The target is the phosphopantetheine attachment site from Fontibacillus.

Target sequence: MSDINKFMSILKIIMETESINFLLDNPEVDLREHGLTSIKFIQLSTLIEEAYGIVFSDLDLLFDSFCSVSKIMTMLSKYEVILN

Starting nanobody, numbered sequentially along the chain: QVQLVESGGGSVQPGGSLRLSCVVSGYWDSIHFMGWFRQVPGKGLEWVSGIRLRRGRIYYADSVKGRFTISQDNAKNTVYLQMNSLKPEDTAMYYCAAFHLYLDDLYVETYWGKGTQVTVSS

This is the structural model for those sequences.
Amino acid sequence: MSDINKFMSILKIIMETESINFLLDNPEVDLREHGLTSIKFIQLSTLIEEAYGIVFSDLDLLFDSFCSVSKIMTMLSKYEVILN
Amino acid sequence: QVQLVESGGGSVQPGGSLRLSCVVSGYWDSIHFMGWFRQVPGKGLEWVSGIRLRRGRIYYADSVKGRFTISQDNAKNTVYLQMNSLKPEDTAMYYCAAFHLYLDDLYVETYWGKGTQVTVSS
Repeated sequence: MSDINKFMSILKIIMETESINFLLDNPEVDLREHGLTSIKFIQLSTLIEEAYGIVFSDLDLLFDSFCSVSKIMTMLSKYEVILN
Repeated sequence: QVQLVESGGGSVQPGGSLRLSCVVSGYWDSIHFMGWFRQVPGKGLEWVSGIRLRRGRIYYADSVKGRFTISQDNAKNTVYLQMNSLKPEDTAMYYCAAFHLYLDDLYVETYWGKGTQVTVSS
């Protein structure tokens, strides 16, 4: 599975939404308004770490840093995960 | 099957300390994350602190950094939360949670304890 398709699958599974294409097409939208809770944030970060083989620093694991698709992609880019 | 049992809750005055414990029975080696969440009645769950068990990496929510310390004892299949400098805002039901990942399916299975009450008041 390509890295972008893997990311889309993770997000779809965690967010449990039929609106995933809307969220991907509107990367600045606040995911907290679309069902991202504190537990889902931690589940998402946990799954991302294992799926991509990365380890977030304690300074990076912040809810506000994962509350939009653009913020998550920026975080992944910081850890050299290239979503093609 | 994984079961989680919390203990150590209680009532303290502001500035006090409590130590929560979460004992795991079942598939300890299969757990990827353990952590603490808290809930004030009528509000959603708030993540407090967690450990990536396989890597030992520890994380805290900003609201508790410097006051709370999470640790693990693998010999006892236990995670602890030492809560110092407690504030009335820390009053909540505290739940232990464990995540098991199914990477082939990109799926997170979550196990919850029944909770332990922490009350901080004069």

Every structure and outcome here comes from computation, and none has been measured in an experiment.

The first round makes Tyr107Gly in the binder's CDR3, where the tyrosine only grazes target Leu47. In this variant, the predicted bond with the target is weaker than in the starting design, which remains the current lead. Glycine merely brushes target Ile13, and binder Trp47 loses contact with target Leu61. Glycine's flexibility may unsettle the loop.

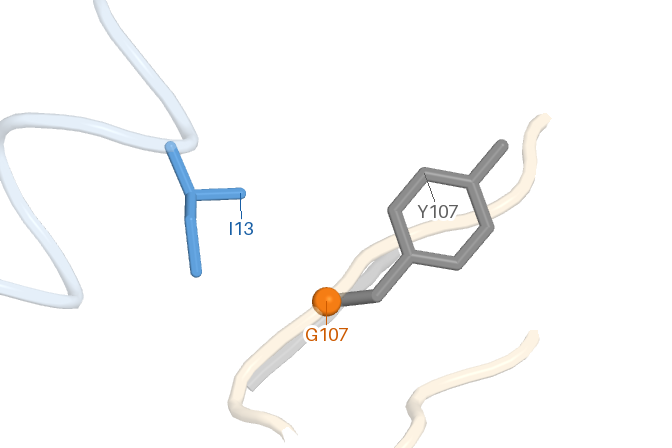
Tyr107Gly near target Ile13, with the old side chain in gray, the new in orange and target residues in blue. Each close-up shows one of several predicted models, with close polar atoms joined by dashes; only those that persist from model to model count as bonds in the text.

Tyr59Phe changes a CDR2 residue that hydrogen-bonds to target Glu49 and the backbone of Phe56, while lying against the target loop at Phe56, Ser57, Asp58 and Leu61. The thing to know about this substitution is that it greatly weakens the predicted interaction, and it is dropped. No reliable complex emerges. Since phenylalanine lacks only the hydroxyl, those hydrogen bonds probably help anchor the binder.

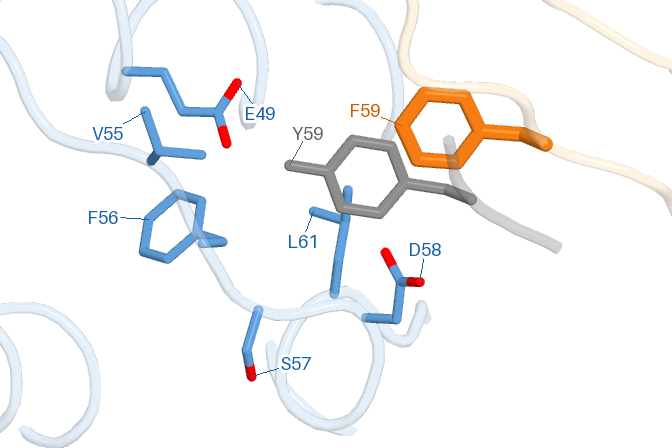
Tyr59Phe beside target Glu49, Phe56, Asp58 and Leu61.

The binder is next altered by Phe33Tyr in CDR1, whose ring rests on target Ile42. Its modelled grip tightens, and this becomes the current lead. Tyrosine keeps the same contact and forms no new hydrogen bond, so the contacts leave the gain unexplained.

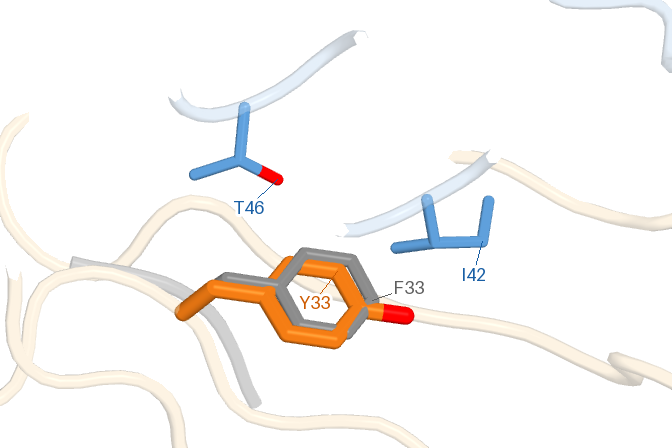
Phe33Tyr beside target Ile42 and Thr46.

Tyr59Asp + Leu101Ser + Leu103Ile replaces the hydrogen-bonding tyrosine and two CDR3 leucines. Leu101 lies against target Thr46, Leu47 and Glu50, and Leu103 against Glu50. Here predicted binding falls steeply, and the lead stands. The model finds no dependable placement. Aspartate near target Glu49 and Asp58 could be repelled, though its effect cannot be separated from the others.

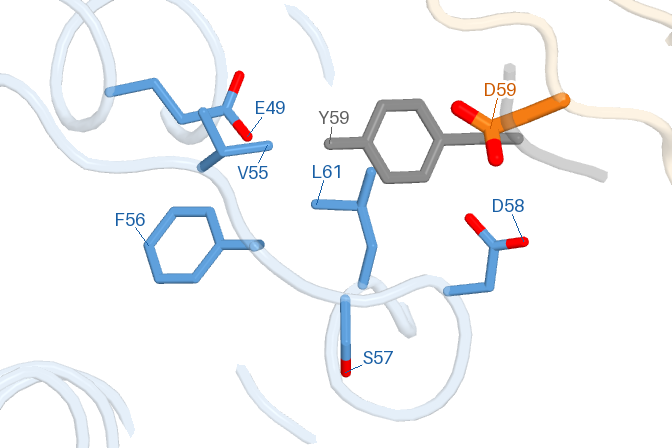
Tyr59Asp beside target Glu49, Phe56, Asp58 and Leu61.

Leu101Val + Tyr107Ser + Val108Leu acts wholly within CDR3. Leu101 meets target Thr46, Leu47 and Glu50, Tyr107 skims Leu47, and Val108 touches Gln43 and Leu47. In this variant, the computed bond is stronger than in the current lead, and all three substitutions are carried forward.

Val101 gives up target Thr46, while the longer Leu108 picks it up. Ser107 stays peripheral, and binder Leu106 shifts from target Ile10 to Ala51. The aliphatic side chains may now fit the helix better, but no single change can be credited.

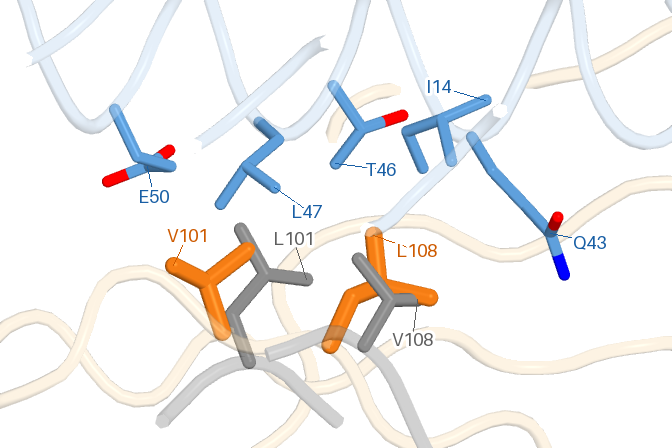
Val108Leu and Leu101Val beside target Gln43, Thr46, Leu47 and Glu50.

Asp105Thr removes a CDR3 charge that has only glancing contact with target Ile13. This substitution leaves the predicted interaction essentially alone and is not kept. Threonine is equally remote, and binder Leu106 trades target Ala51 for Met1. Position 105 probably contributes little directly.

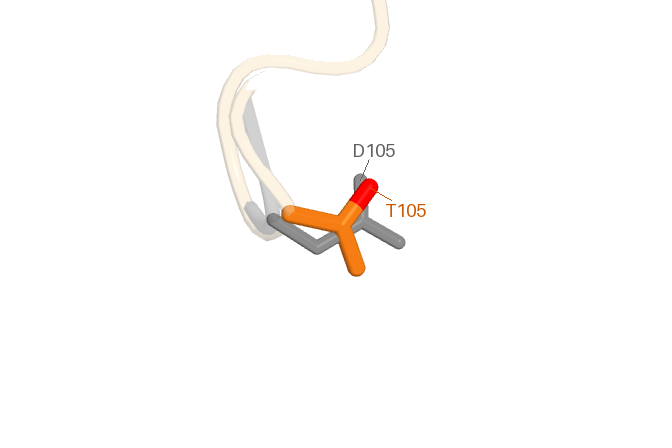
Asp105Thr, with no target residue close enough to be drawn.

The binder is then altered by Tyr59Asn, replacing the CDR2 ring that hydrogen-bonds to target Glu49 and Phe56. Its expected grip loosens, and the tyrosine stays. Asparagine hydrogen-bonds to target Asp58 and still touches Leu61, but it loses both original bonds. Binder Arg52 also loses its hydrogen bonds to target Ser45 and Thr46. The new polar contact may explain why asparagine fares less poorly than phenylalanine, although it appears too short to replace tyrosine.

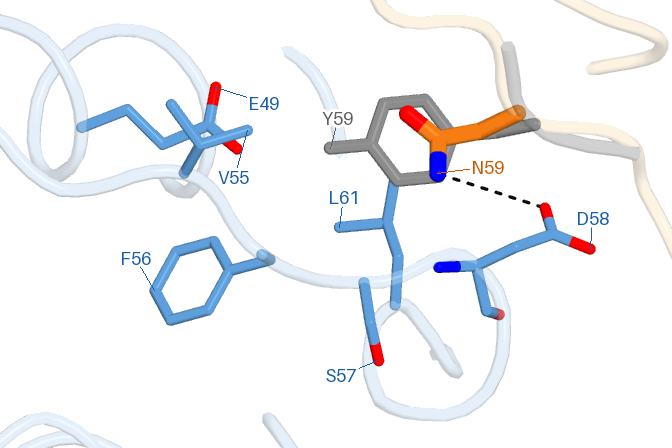
Tyr59Asn beside target Glu49, Phe56, Asp58 and Leu61.

His32Asn + Arg55Tyr + Phe99Ile spans all three CDRs. His32 rests against target Glu50, Arg55 against Val55, and Phe99 against Ile39, Ile42, Gln43 and Thr46. Here predicted binding rises, and the variant becomes the current lead.

Asn32 adds a hydrogen bond to target Glu50, Tyr55 offers a ring to the nonpolar Val55, and Ile99 retains all its predecessor's partners except Ile39. In the binder's framework, Leu45 gains a backbone hydrogen bond to target Ser38, while Leu108 in CDR3 loses Thr46. The added hydrogen bonds plausibly help, but the three substitutions share the credit.

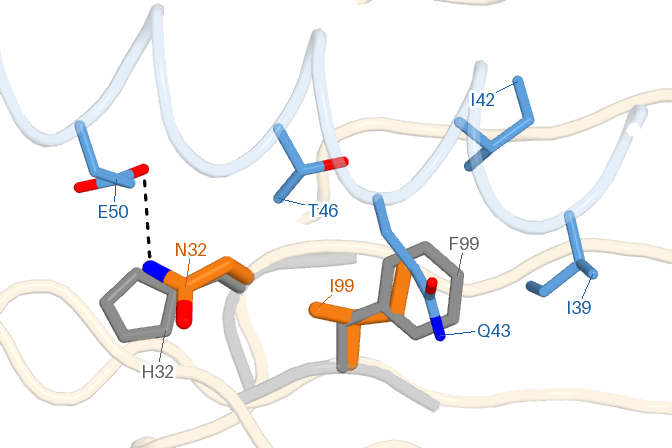
Phe99Ile and His32Asn beside target Ile39, Ile42, Gln43, Thr46 and Glu50.

Ile58Phe enlarges a CDR2 side chain that scarcely reaches target Asp58. In this variant, the modelled bond is about as strong as in the current lead, which is retained. Phenylalanine stays at the margin too. Binder Trp47 gains contacts with target Phe41 and Leu61, with no evident benefit.

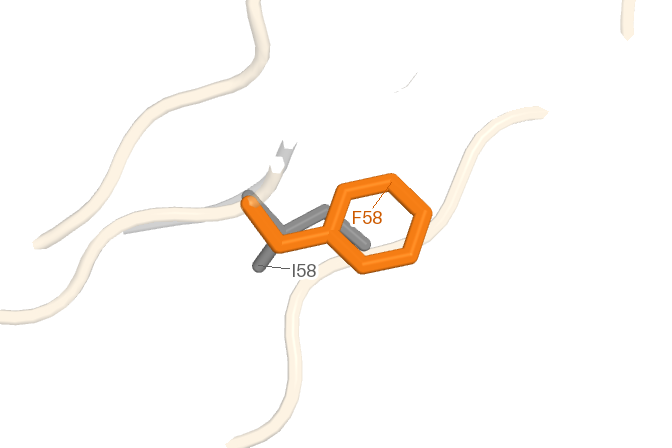
Ile58Phe, with no target residue near enough to be shown.

Asn32Asp + Ile99Arg + Leu103Tyr changes two binder residues touching target Glu50, one through a hydrogen bond, and the isoleucine lying on target Ile42, Gln43 and Thr46. The combination sharply weakens the predicted interaction and is discarded. No credible pose is obtained. Aspartate would face a like charge and arginine would bring a charge onto a largely nonpolar patch, so either could contribute.

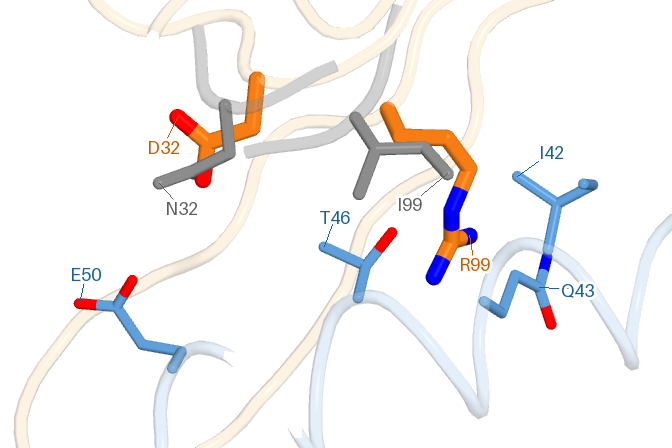
Ile99Arg and Asn32Asp beside target Ile42, Gln43, Thr46 and Glu50.

The binder is altered by Val101His, at a CDR3 site touching target Leu47 and Glu50. Its computed grip is greatly loosened, so valine stays. Histidine keeps only Glu50. Despite some new contacts elsewhere, binder Tyr59 loses its hydrogen bond to target Glu49, and binder Arg57 leaves target Val55. Leucine and valine both reach Leu47 from here, which suggests that a polar ring fits poorly and displaces the wider interface.

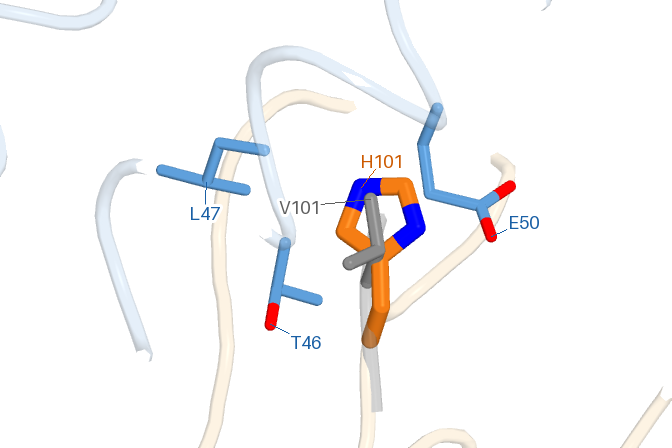
Val101His beside target Thr46, Leu47 and Glu50.

Leu103Trp + Leu108Val + Thr110Tyr returns to CDR3, where Leu103 touches target Glu50, Leu108 covers Gln43 and Leu47, and Thr110 hydrogen-bonds to Gln43. Here predicted binding drops heavily, and the lead is unchanged. The complex cannot be modelled with confidence. Valine was accommodated at 108 in the starting design, so crowding by the two large rings or loss of the threonine's bond seems the likelier cause.

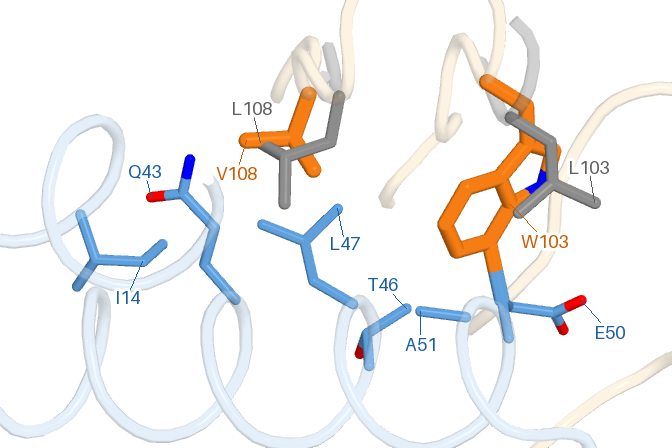
Leu103Trp and Leu108Val beside target Gln43, Thr46, Leu47 and Glu50.

Tyr33Asn + Tyr55Leu + Leu108Asn changes one residue in each CDR, respectively touching target Ile42, Val55, and the Gln43 and Leu47 pair. In this variant, the expected bond is weaker than in the current lead, and none is adopted. Asn33 leaves Ile42 to hydrogen-bond with target Thr46, which binder Arg52 relinquishes. Leu55 keeps Val55, but Asn108 loses Leu47. Uncovering two hydrophobic target residues may cost more than the exchanged hydrogen bond returns.

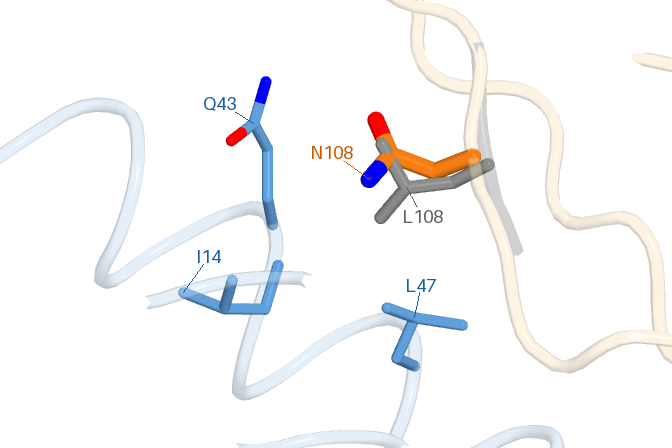
Leu108Asn beside target Ile14, Gln43 and Leu47.

Tyr55Phe + Leu108Gln + Thr110Asp alters the CDR2 ring on target Val55, the CDR3 leucine on Gln43 and Leu47, and the threonine bonded to Gln43. Together they greatly weaken the modelled interaction and are set aside. Phe55 preserves its contact. Gln108 hydrogen-bonds to target Gln43 but abandons Leu47, Asp110 hardly reaches Gln43, and binder Ile99 loses target Thr46. Again, a new hydrogen bond seems poor compensation for lost nonpolar packing, though no substitution is isolated.

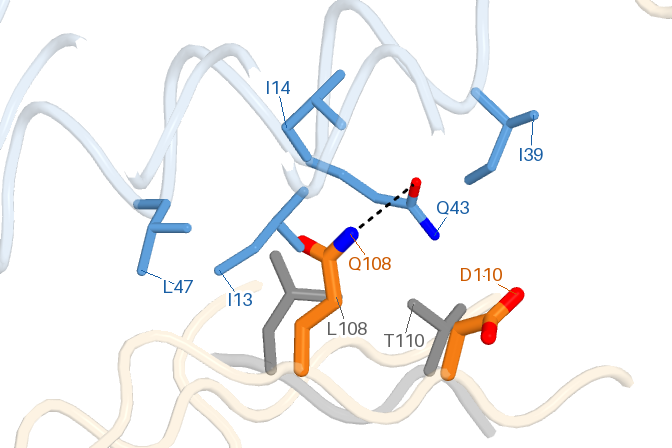
Leu108Gln and Thr110Asp beside target Ile39, Gln43 and Leu47.

The binder is altered by Ile58Arg + Tyr59Asn + Leu106Trp. In CDR2, Ile58 skims target Asp58 and Tyr59 bonds to Glu49 and Phe56, while Leu106 in CDR3 touches target Met1 and Lys6. The predicted grip loosens, and the lead holds.

Arg58 stays marginal, Asn59 makes no hydrogen bond, and Trp106 meets target Lys6, Leu47 and Ala51. Binder Arg52 and Arg57 gain salt bridges to target Glu50 and Glu49, respectively, but Arg52 and Ile99 both lose target Thr46. Tyr59Asn was unfavorable alone and may account for the decline.

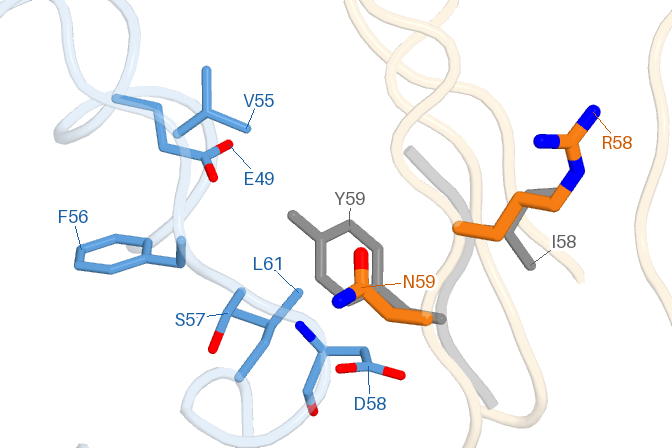
Tyr59Asn and Ile58Arg beside target Glu49, Phe56, Asp58 and Leu61.

Arg57Asp + Ile99Phe + Leu108Phe replaces a CDR2 arginine that touches target Val55 and hydrogen-bonds to the Phe56 backbone. In CDR3, Ile99 lies on target Ile42, Gln43 and Thr46, and Leu108 on Gln43 and Leu47. Here computed binding falls far below that of the current lead, which stays.

Phe99 keeps the same partners and Phe108 adds target Ile13 and Ile14, but Asp57 loses the backbone bond. The hydrogen bonds from binder Leu45 to target Ser38 and from Arg52 to Thr46 also disappear. Earlier leads carried Phe99, so suspicion falls more on a negative charge near the acidic target surface, or on excess bulk at 108.

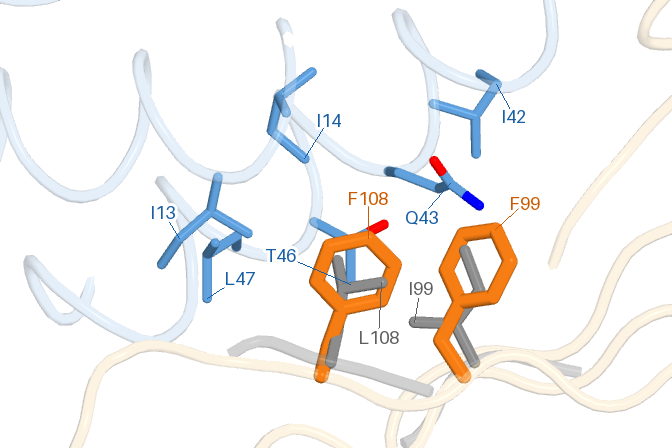
Ile99Phe and Leu108Phe beside target Ile13, Ile14, Ile42, Gln43, Thr46 and Leu47.

The best design overall comes from the eighth round and carries His32Asn + Phe33Tyr + Arg55Tyr + Phe99Ile + Leu101Val + Tyr107Ser + Val108Leu. It is predicted to bind far better than the start, with a confidently modelled interface.

Final sequence: QVQLVESGGGSVQPGGSLRLSCVVSGYWDSINYMGWFRQVPGKGLEWVSGIRLRYGRIYYADSVKGRFTISQDNAKNTVYLQMNSLKPEDTAMYYCAAIHVYLDDLSLETYWGKGTQVTVSS

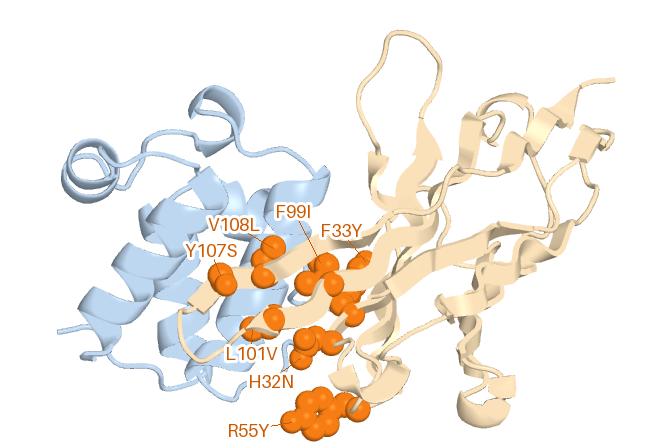
The whole final complex, with the target in pale blue, the binder in pale orange and side chains differing from the start as orange spheres.

The predictions favor a binder that covers the nonpolar face of the target helix from Ile39 to Leu47 and supplies well-placed hydrogen bonds around it. On the binder, that means tyrosine at 33 over target Ile42, and moderate aliphatic side chains at 99, 101 and 108, with the latter two covering target Leu47. Framework residues Phe37, Trp47 and Trp112 complete the cover of target Ile39 and Ile42.

The clearest polar preference is binder Tyr59, whose ring and hydroxyl link target Glu49 to the Phe56 loop. The best model also pairs binder Arg52 with target Ser45, Thr46 and Glu49, Arg57 with the Phe56 backbone, Asn32 with Glu50, Thr110 with Gln43, and Tyr55 with Val55. Binder positions 58 and 105 appear more tolerant.

The predictions disfavor replacing Tyr59, or placing histidine at 101 or glycine at 107. With less certainty, because the changes came in groups, they also disfavor acidic residues near the target's carboxylates, arginine at 99, polar side chains at 108 and large rings at 103, 108 or 110.